# Laboratory notes on an antibody interface with a NIPSNAP-domain protein

## The target and its site

The target was a NIPSNAP domain-containing protein from Paenibacillus; the sequence used may be one domain of it.

Target sequence: MNKVFVEYRIDGEAREDYLQFMQSMGEGARFELYEGTDQPNLFVELWSGLDKEGYLRLKEERLNEETGPWAKLNGMVSGGKDKVHIWHFQKVR

The binder was an antibody Fv, a heavy and a light variable domain. Residues are numbered sequentially along each chain.

Starting design: VH: QVQLVQSGAEVKKPGASVKVSCKASGYTFTTSSINWVRQAPGQGLEWIGWILINLDITKYNEKFKGRVTMTRDTSISTAYMELSRLRSDDTAVYYCATRNLTDGSSLQYWGQGTLVTVSS VL: DIQMTQSPSSLSASVGDRVTITCKASQNGLSYVAWFQQKPGKAPKALIYSDDKLQSGVPSRFSGSGSGTDFTLTISSLQPEDFATYYCQQSELGRATFGQGTKLEIK

Here is the predicted structure of the unmutated complex.
């Protein structure tokens, strides 16, 4: 029913490292990963089946982890973690 | 054929350190993670942490933070786990494991285990 | 961190019985659930990945189901070689969190 979108742009030099990171970190995770067809290195994670509590927990992990994997991912993002956009969408139709 | 082979059993005194090795074969080691899991006698499975091999990124269970270090040597397809300041309750079988090749949702491939005994 | 609580902690059953083991996550997880079988002195063996998908080489009498926080491992017709300890595992963003285990004993 609800979806969470996580959007960011990856530094071009970090692209290969990012893809390997997501292959490893995304293992067993309940999201799909998309890249903009007209916007190279613009990525969207689409998380399905997350309610509001799941969304808030995902947001906390992605933006407030002080060290470890997500901090490393945020370092690959153009503009850093402030440019990691996370939205929770409710299905309208 | 994926295979993980671990170093042999160790007997240590409290306060010492132990370093367990895990040699991988039969898959692309550098694009994988290695997880470390332990099992105390008669107890369940306890995740210690993992290392992303290519990027040398680690994440540790908070219980072990400050006492555990995970490393790897990609030239010999080997991962290591070092646990310091050993206590008697660190006595356990230590396993390395890697995830299934389909989607990574299960720890499908396990080493044979390394018994670490900590006694005075 | 997500905690995985299994029930029951132990179970006695006869060959041919249908057995269910449940696993409850403390919150709606970001990752799929897997199930393992472990016999004494051996490393765990993967049975189910991705909530309900059978690992290669595992007999079809094993099945997984569930969603959200509630997951179930079912053995449709228990065989002598199925007496073991069973663990659920949630893989959350690389982490592996195990349930406490369920010991399945012969009656």
């Amino acid at each position: 029913m609800n979806k969470v979108f996580v959007e960011y742009r990856i530094d071009g030099e970090a692209r290969e490292d990012y893809l390997q990171f997501m292959q490893s970190m995304g293992e067993g995770a309940r999201f799909e990963l998309y890249e903009g067809t007209d916007q190279p290195n613009l990525f969207v994670e689409l998380w399905s089946g997350l309610d509001k509590e799941g969304y808030l927990r995902l947001k906390e992990e992605r933006l407030n982890e002080e060290t470890g994997p997500w901090a490393k991912l945020n370092g690959m993002v153009s503009g850093g973690k402030d440019k990691v956009h996370i939205w929770h969408f409710q299905k309208v139709r | 054929q994926v295979q993980l082979v671990q170093s042999g059993a160790e007997v240590k005194k409290p306060g010492a350190s132990v370093k367990v090795s895990c040699k991988a074969s039969g898959y692309t080691f550098t694009t994988s993670s290695i997880n470390w899991v332990r099992q105390a006698p008669g107890q369940g499975l306890e995740w210690i942490g993992w290392i992303l091999i290519n990027l040398d990124i680690t994440k540790y269970n908070e219980k072990f933070k400050g006492r555990v270090t995970m490393t790897r040597d990609t030239s010999i397809s080997t991962a290591y786990m070092e646990l310091s300041r050993l206590r008697s309750d660190d006595t356990a079988v230590y396993y390395c494991a890697t995830r299934n090749l389909t989607d990574g949702s299960s720890l499908q491939y396990w080493g044979q285990g390394t018994l670490v005994t900590v006694s005075s | 961190d997500i905690q995985m609580t299994q029930s029951p902690s132990s179970l006695s059953a006869s060959v041919g019985d249908r057995v269910t083991i449940t696993c409850k996550a403390s919150q709606n997880g970001l990752s799929y659930v897997a199930w393992f079988q472990q016999k004494p002195g051996k490393a765990p063996k993967a049975l189910i990945y991705s909530d309900d998908k059978l690992q290669s080489g595992v007999p079809s009498r094993f099945s997984g189901s569930g969603s959200g926080t509630d997951f179930t491992l079912t053995i449709s017709s228990l065989q002598p070689e199925d007496f073991a300890t069973y663990y659920c595992q949630q893989s959350e963003l690389g982490r592996a969190t195990f349930g406490q285990g369920t010991k399945l004993e012969i009656k």

All structures here, and all gains, losses and unchanged results, are computed estimates, not measurements.

The modelled site combined helices, loops and one strand residue, Trp47. Heavy chain CDR-H2 lay over target Phe21, Met25 and Pro69, while CDR-H3 approached target Glu27 and Gly28. The light chain covered target Arg30, Trp47, Leu58 and Arg57. The site therefore offered both greasy patches and charges of either sign. Each round was compared with the reference, the best design so far.

## CDR-H2 and the loop around target Arg30

Round 1 combined heavy p.Leu55His + light p.Asp51Leu. In the reference, heavy Leu55 packed against target Asp17 and Phe21, and light Asp51 formed a salt bridge with target Arg30. The double variant was expected to be a far weaker binder, and the reference stayed. Its modelled placement was too uncertain to assign new contacts. Losing a negative charge opposite Arg30 may have contributed, but the two substitutions were not separated.

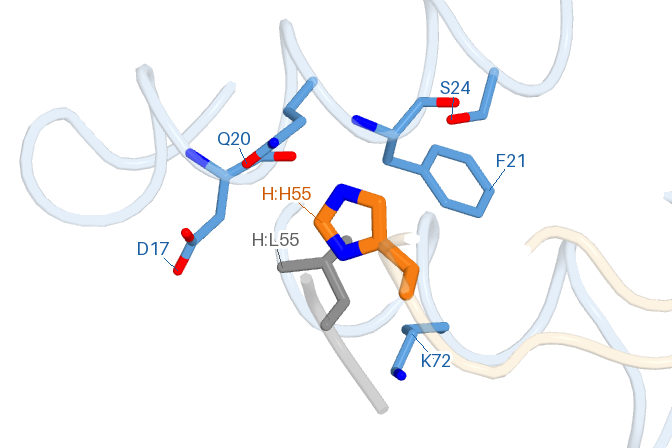
Heavy p.Leu55His near target Asp17, Gln20, Phe21, Ser24 and Lys72, with the old side chain gray, the new one orange and target residues blue. Throughout, dashed lines are the polar contacts of just the one model drawn; the text follows the consensus of the predictions, so the two can differ.

Round 2 paired heavy p.Gly104His + light p.Leu30Ser. Heavy Gly104 had only grazed target Glu27 and Gly28; light Leu30 packed on target Trp47, Leu50 and Leu58 and shared a backbone-to-backbone hydrogen bond with Arg30. Predicted affinity was essentially unchanged, so neither substitution was carried forward. His104 gained hydrogen bonds and packing at target Gln23 and Glu27, while Ser30 kept the backbone bond but packed only on Trp47. The new polar contacts may have offset the lost greasy surface.

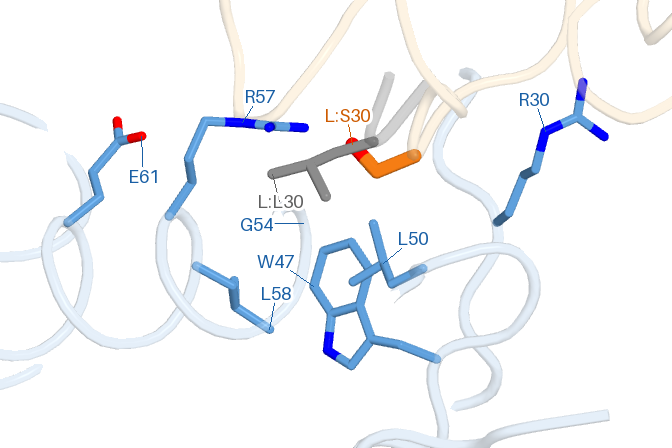
Light p.Leu30Ser beside target Arg30, Trp47, Leu50, Gly54, Arg57, Leu58 and Glu61.

Round 3 tested heavy p.Leu55Gln alone, again replacing the leucine that packed on target Asp17 and Phe21. Computed binding went down, and the reference was retained. No reliable placement emerged for the variant. A polar side chain probably suited the neighborhood of Phe21 less well than leucine.

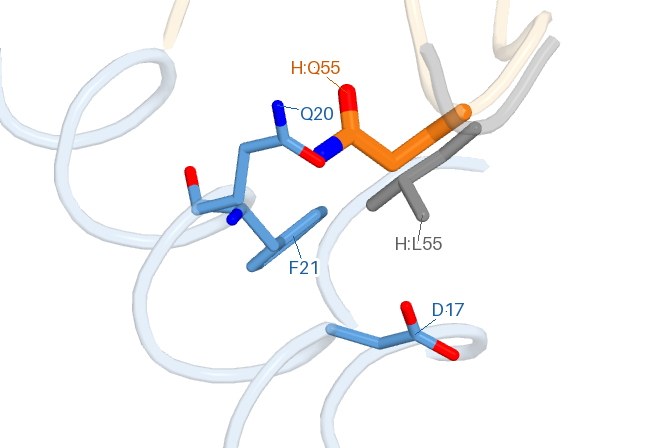
Heavy p.Leu55Gln near target Asp17, Gln20 and Phe21.

## Light chain CDR-L1 and the heavy chain tryptophan

Round 4 joined heavy p.Asp103Glu + light p.Leu30Tyr + light p.Glu92Asp. Heavy Asp103 had a backbone-to-backbone hydrogen bond with target Gly28, light Leu30 packed on Trp47, Leu50 and Leu58, and light Glu92 held a salt bridge with Arg57. The triple variant was expected to be a stronger binder and became the reference. Tyr30 kept the earlier contacts, added packing on target Gly54 and Arg57, and its side chain hydrogen-bonded to the backbone of Gly54 and Leu58. Asp92 preserved the salt bridge; Glu103 had no steady contact. Tyrosine's larger, partly polar side chain is a plausible source of the gain, though the round did not isolate it.

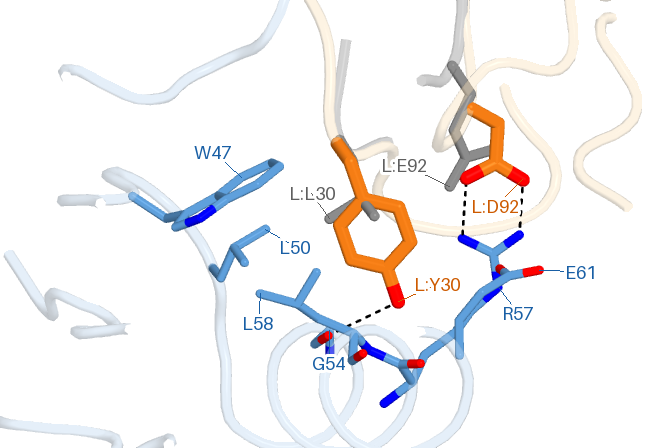
Light p.Leu30Tyr and light p.Glu92Asp near target Trp47, Leu50, Gly54, Arg57, Leu58 and Glu61.

Round 5 examined heavy p.Trp50Ser. Trp50 packed on target Met25 and Pro69. Predicted affinity fell, leaving the reference in place. Ser50 made no steady contact, and the salt bridge from heavy Lys59 to target Glu65 also disappeared from the model. Serine was probably too small to replace the tryptophan's broad greasy surface.

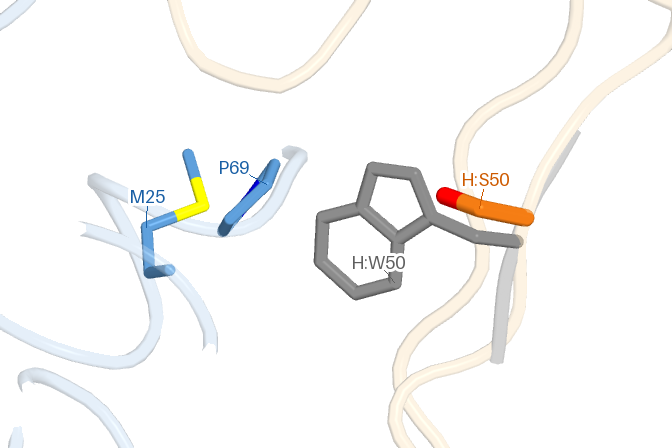
Heavy p.Trp50Ser near target Met25 and Pro69.

Round 6 brought together heavy p.Thr31Val + heavy p.Glu103Asp + light p.Tyr30Leu. Heavy Thr31 lightly touched target Gln20 and Ser24, heavy Glu103 had no steady contact, and light Tyr30 had the broad contacts described in round 4. The combination was expected to be a weaker binder and was not adopted. Leu30 retained the backbone bond to Arg30 and much of the packing, but lost contact with Gly54 and both side-chain hydrogen bonds. That loss offers a possible reason, although three positions had changed.

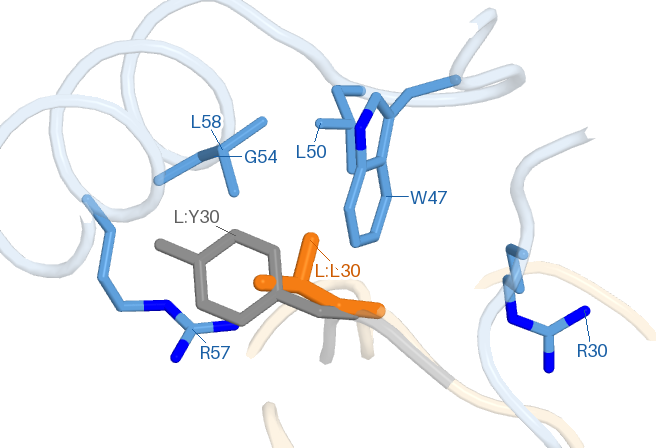
Light p.Tyr30Leu near target Arg30, Trp47, Leu50, Gly54, Arg57 and Leu58.

## Polar contacts and the edges of the site

Round 7 grouped heavy p.Asn54Leu + light p.Tyr32Phe + light p.Gly94Arg. Heavy Asn54 packed on and hydrogen-bonded to target Gln20. Light Tyr32 packed on Gly28, Ala29 and Arg30, with a backbone-to-backbone bond to Gly28; light Gly94 only brushed Met25. Computed binding declined, so the reference remained unchanged. The variant's contacts could not be placed reliably. Leucine cannot replace asparagine's side-chain hydrogen bond, which may have mattered, but the round cannot apportion the loss.

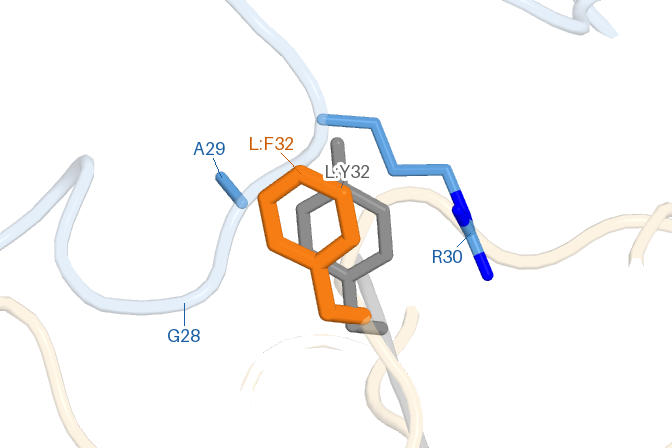
Light p.Tyr32Phe near target Gly28, Ala29 and Arg30.

Round 8 tried light p.Gln27Glu + light p.Tyr30Val. Gln27 packed on and hydrogen-bonded to target Arg57, while Tyr30 spanned Trp47, Leu50, Gly54, Arg57 and Leu58. Predicted affinity fell sharply, and both original residues were kept. The new pose was too uncertain to interpret. Valine's smaller surface may have covered the site less well; the separate effect of Glu27 remained unknown.

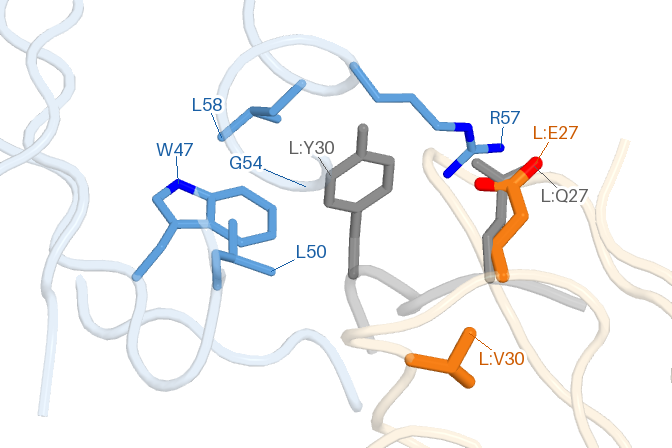
Light p.Tyr30Val and light p.Gln27Glu, laid onto the earlier design's pose, near target Trp47, Leu50, Gly54, Arg57 and Leu58.

Round 9 addressed heavy p.Thr58Ile, at a position making only slight contact with target Gly68 and Pro69. The variant was expected to bind about as well as the reference, which was retained. Ile58 made the same slight contacts, so the added greasy bulk probably found little target surface to cover.

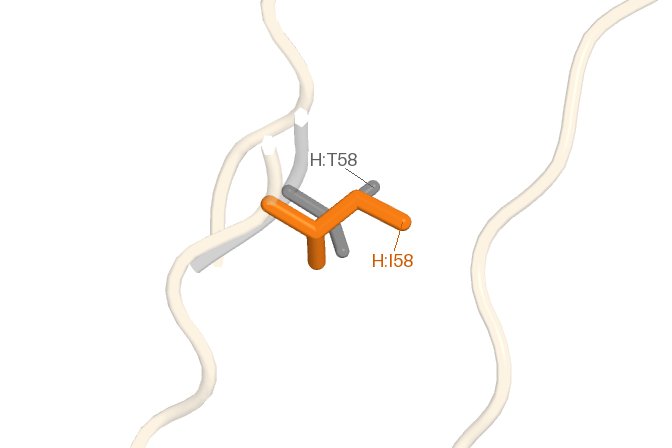
Heavy p.Thr58Ile, with no target residue close enough to be drawn.

Round 10 coupled light p.Tyr30Trp + light p.Leu93Ile. Tyr30 had its packing and hydrogen bonds across the Trp47 patch, and Leu93 packed on target Leu58 and Glu61. Computed binding was nearly level, and the pair was not carried forward. Trp30 kept the backbone bond and broad packing but lost the side-chain hydrogen bonds; Ile93 shifted to Met25, Ala29, Trp47 and Trp70. Large aromatic surface may have compensated for the lost polar contacts.

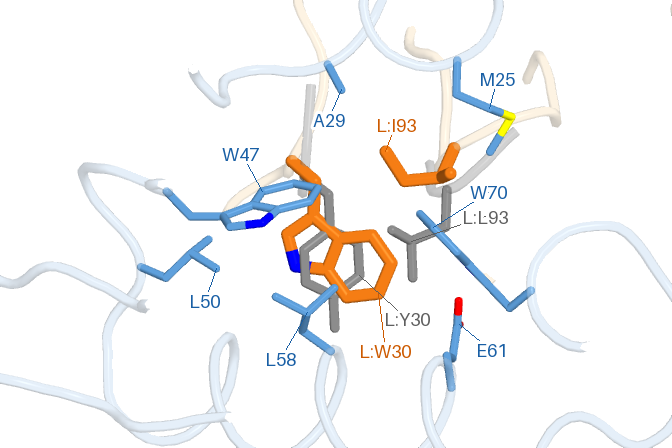
Light p.Tyr30Trp and light p.Leu93Ile near target Met25, Ala29, Trp47, Leu50, Leu58, Glu61 and Trp70.

Round 11 changed heavy p.Leu52Phe, where leucine packed on target Phe21 and Ser24. Predicted affinity barely moved, so Leu52 stayed in the reference. Phe52 added packing on Gln20, but heavy Asn54 lost its packing there and heavy Leu55 lost Phe21. These exchanges may have balanced one another.

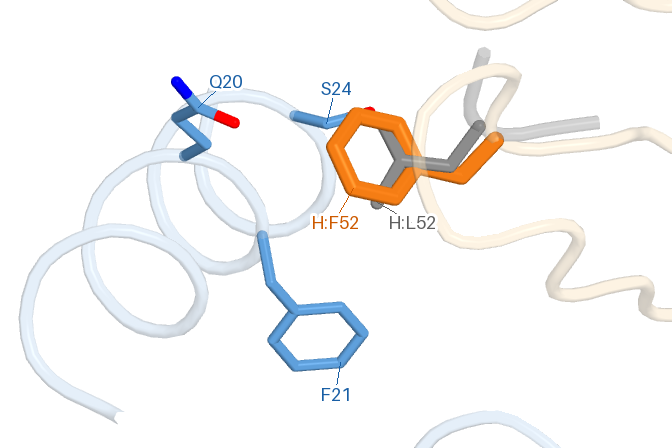
Heavy p.Leu52Phe near target Gln20, Phe21 and Ser24.

## Heavy chain CDR-H1 beside the first helix

Round 12 introduced heavy p.Ser33Asn, at a position without a steady target contact. This substitution was expected to make a stronger binder and was carried into the new reference. Asn33 formed a hydrogen bond with target Ser24. Its longer polar side chain probably accounted for at least part of the gain.

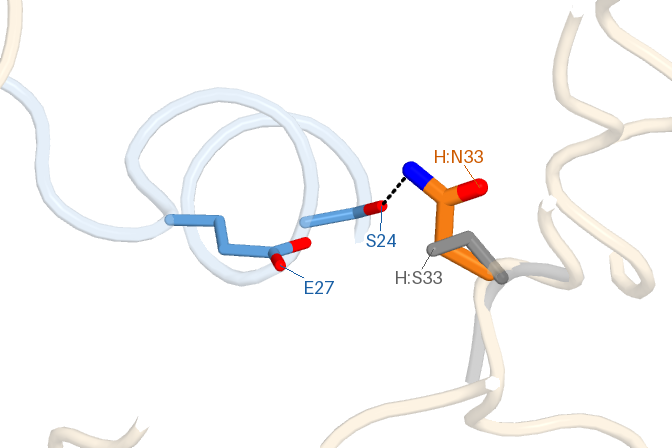
Heavy p.Ser33Asn near target Ser24 and Glu27.

Round 13 combined heavy p.Asn33Ala + light p.Tyr30Lys. Asn33 hydrogen-bonded to target Ser24; Tyr30 packed on Trp47, Leu50 and Gly54 and hydrogen-bonded to the Gly54 backbone. The pair was expected to be a far weaker binder, and the reference stood. Its placement was not dependable enough to define contacts. Bringing positive lysine near target Arg30 and Arg57 may have been unfavorable, but the alanine change was not tested separately.

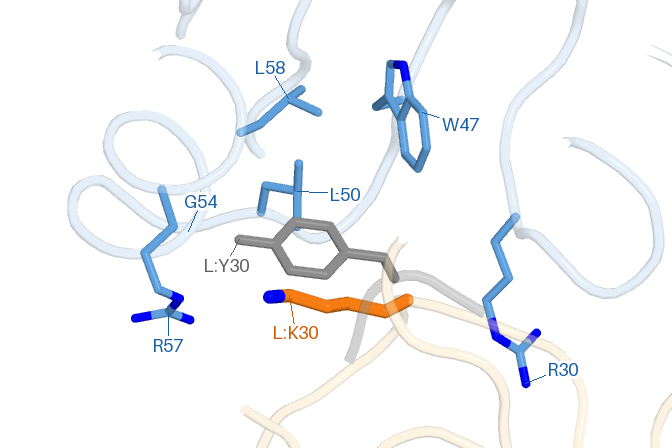
Light p.Tyr30Lys near target Arg30, Trp47, Leu50, Gly54, Arg57 and Leu58.

Round 14 put together heavy p.Thr31Lys + light p.Ala96Met. Neither old residue had a steady target contact. Computed binding went up, and both substitutions entered the reference. Yet Lys31 only skimmed target Gln20, and Met96 still made no steady contact. The contacts do not explain the gain or show which substitution mattered.

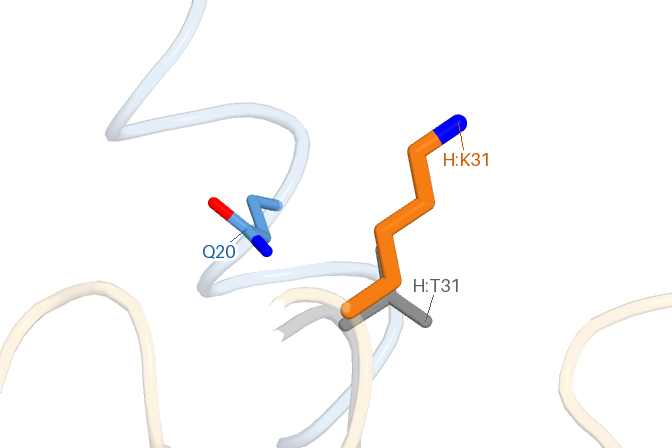
Heavy p.Thr31Lys near target Gln20.

## CDR-H3 and its neighbors

Round 15 tested heavy p.Leu52Thr + heavy p.Leu101Ile + light p.Asp51Thr. Leu52 packed on target Phe21 and Ser24, the backbone of Leu101 hydrogen-bonded to Gln23, and Asp51 lightly touched Arg30. The trio was expected to be a weaker binder and was set aside. Thr52 only grazed Ser24, Ile101 packed on Gln23 without the former hydrogen bond, and Thr51 had no steady contact. Reduced greasy surface at heavy position 52 may have contributed, but the effects were not separated.

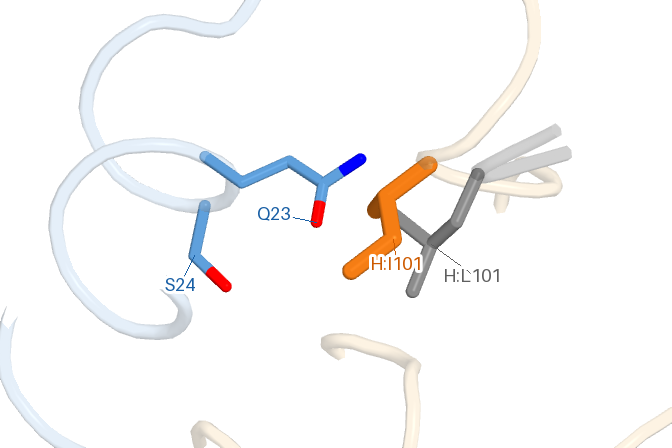
Heavy p.Leu101Ile near target Gln23 and Ser24.

Round 16 isolated heavy p.Leu101Val, again replacing the residue whose backbone bonded to target Gln23. Predicted affinity was about equal, and Leu101 was retained. Val101 packed on Gln23 but lacked the recorded backbone bond. The new packing may have compensated.

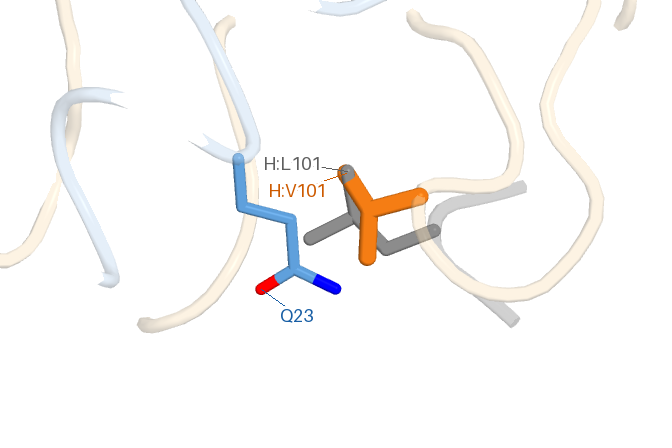
Heavy p.Leu101Val near target Gln23.

## The assembled interface

The overall best was the reference established in round 14. It carried heavy p.Thr31Lys + heavy p.Ser33Asn + heavy p.Asp103Glu + light p.Leu30Tyr + light p.Glu92Asp + light p.Ala96Met, and was predicted to bind far more strongly than the starting design. Its modelled interface carried moderate confidence.

Final design: VH: QVQLVQSGAEVKKPGASVKVSCKASGYTFTKSNINWVRQAPGQGLEWIGWILINLDITKYNEKFKGRVTMTRDTSISTAYMELSRLRSDDTAVYYCATRNLTEGSSLQYWGQGTLVTVSS VL: DIQMTQSPSSLSASVGDRVTITCKASQNGYSYVAWFQQKPGKAPKALIYSDDKLQSGVPSRFSGSGSGTDFTLTISSLQPEDFATYYCQQSDLGRMTFGQGTKLEIK

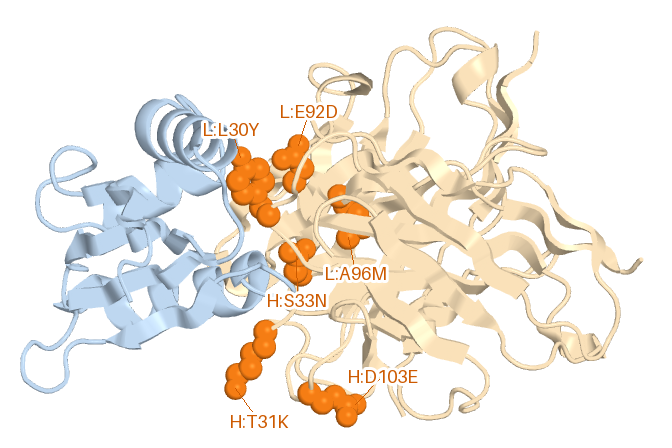
The whole final complex, with the target pale blue, the binder pale orange and side chains that differ from the start shown as orange spheres.

## What this target wants from a binder

The predictions favored a broad greasy heavy chain surface: Trp50 against target Met25 and Pro69, and Leu55 near Phe21. Serine at 50 and glutamine at 55 each weakened predicted binding alone. At heavy position 52, leucine and phenylalanine performed similarly; threonine appeared only in a weaker combination. Heavy position 33 favored asparagine, which could reach target Ser24.

At light position 30, the predictions favored a large aromatic residue over the Trp47 patch. Tyrosine entered with a gain, and tryptophan held level alongside another change. Returning to leucine, or using valine or lysine, accompanied losses in combinations, so their individual costs remain uncertain.

The model also placed opposite charges together: heavy Lys59 with target Glu65, heavy Arg99 with Glu27, light Asp92 with Arg57, and light Arg95 with Glu61. Preserving these pairs is sensible, though their individual value was not established. The predictions advise against shrinking heavy Trp50 or making heavy Leu55 polar, and urge caution about adding positive charge near target Arg30 and Arg57. Heavy positions 58 and 101 tolerated the single changes tried, while the separate contributions of heavy Lys31 and light Met96 remain open.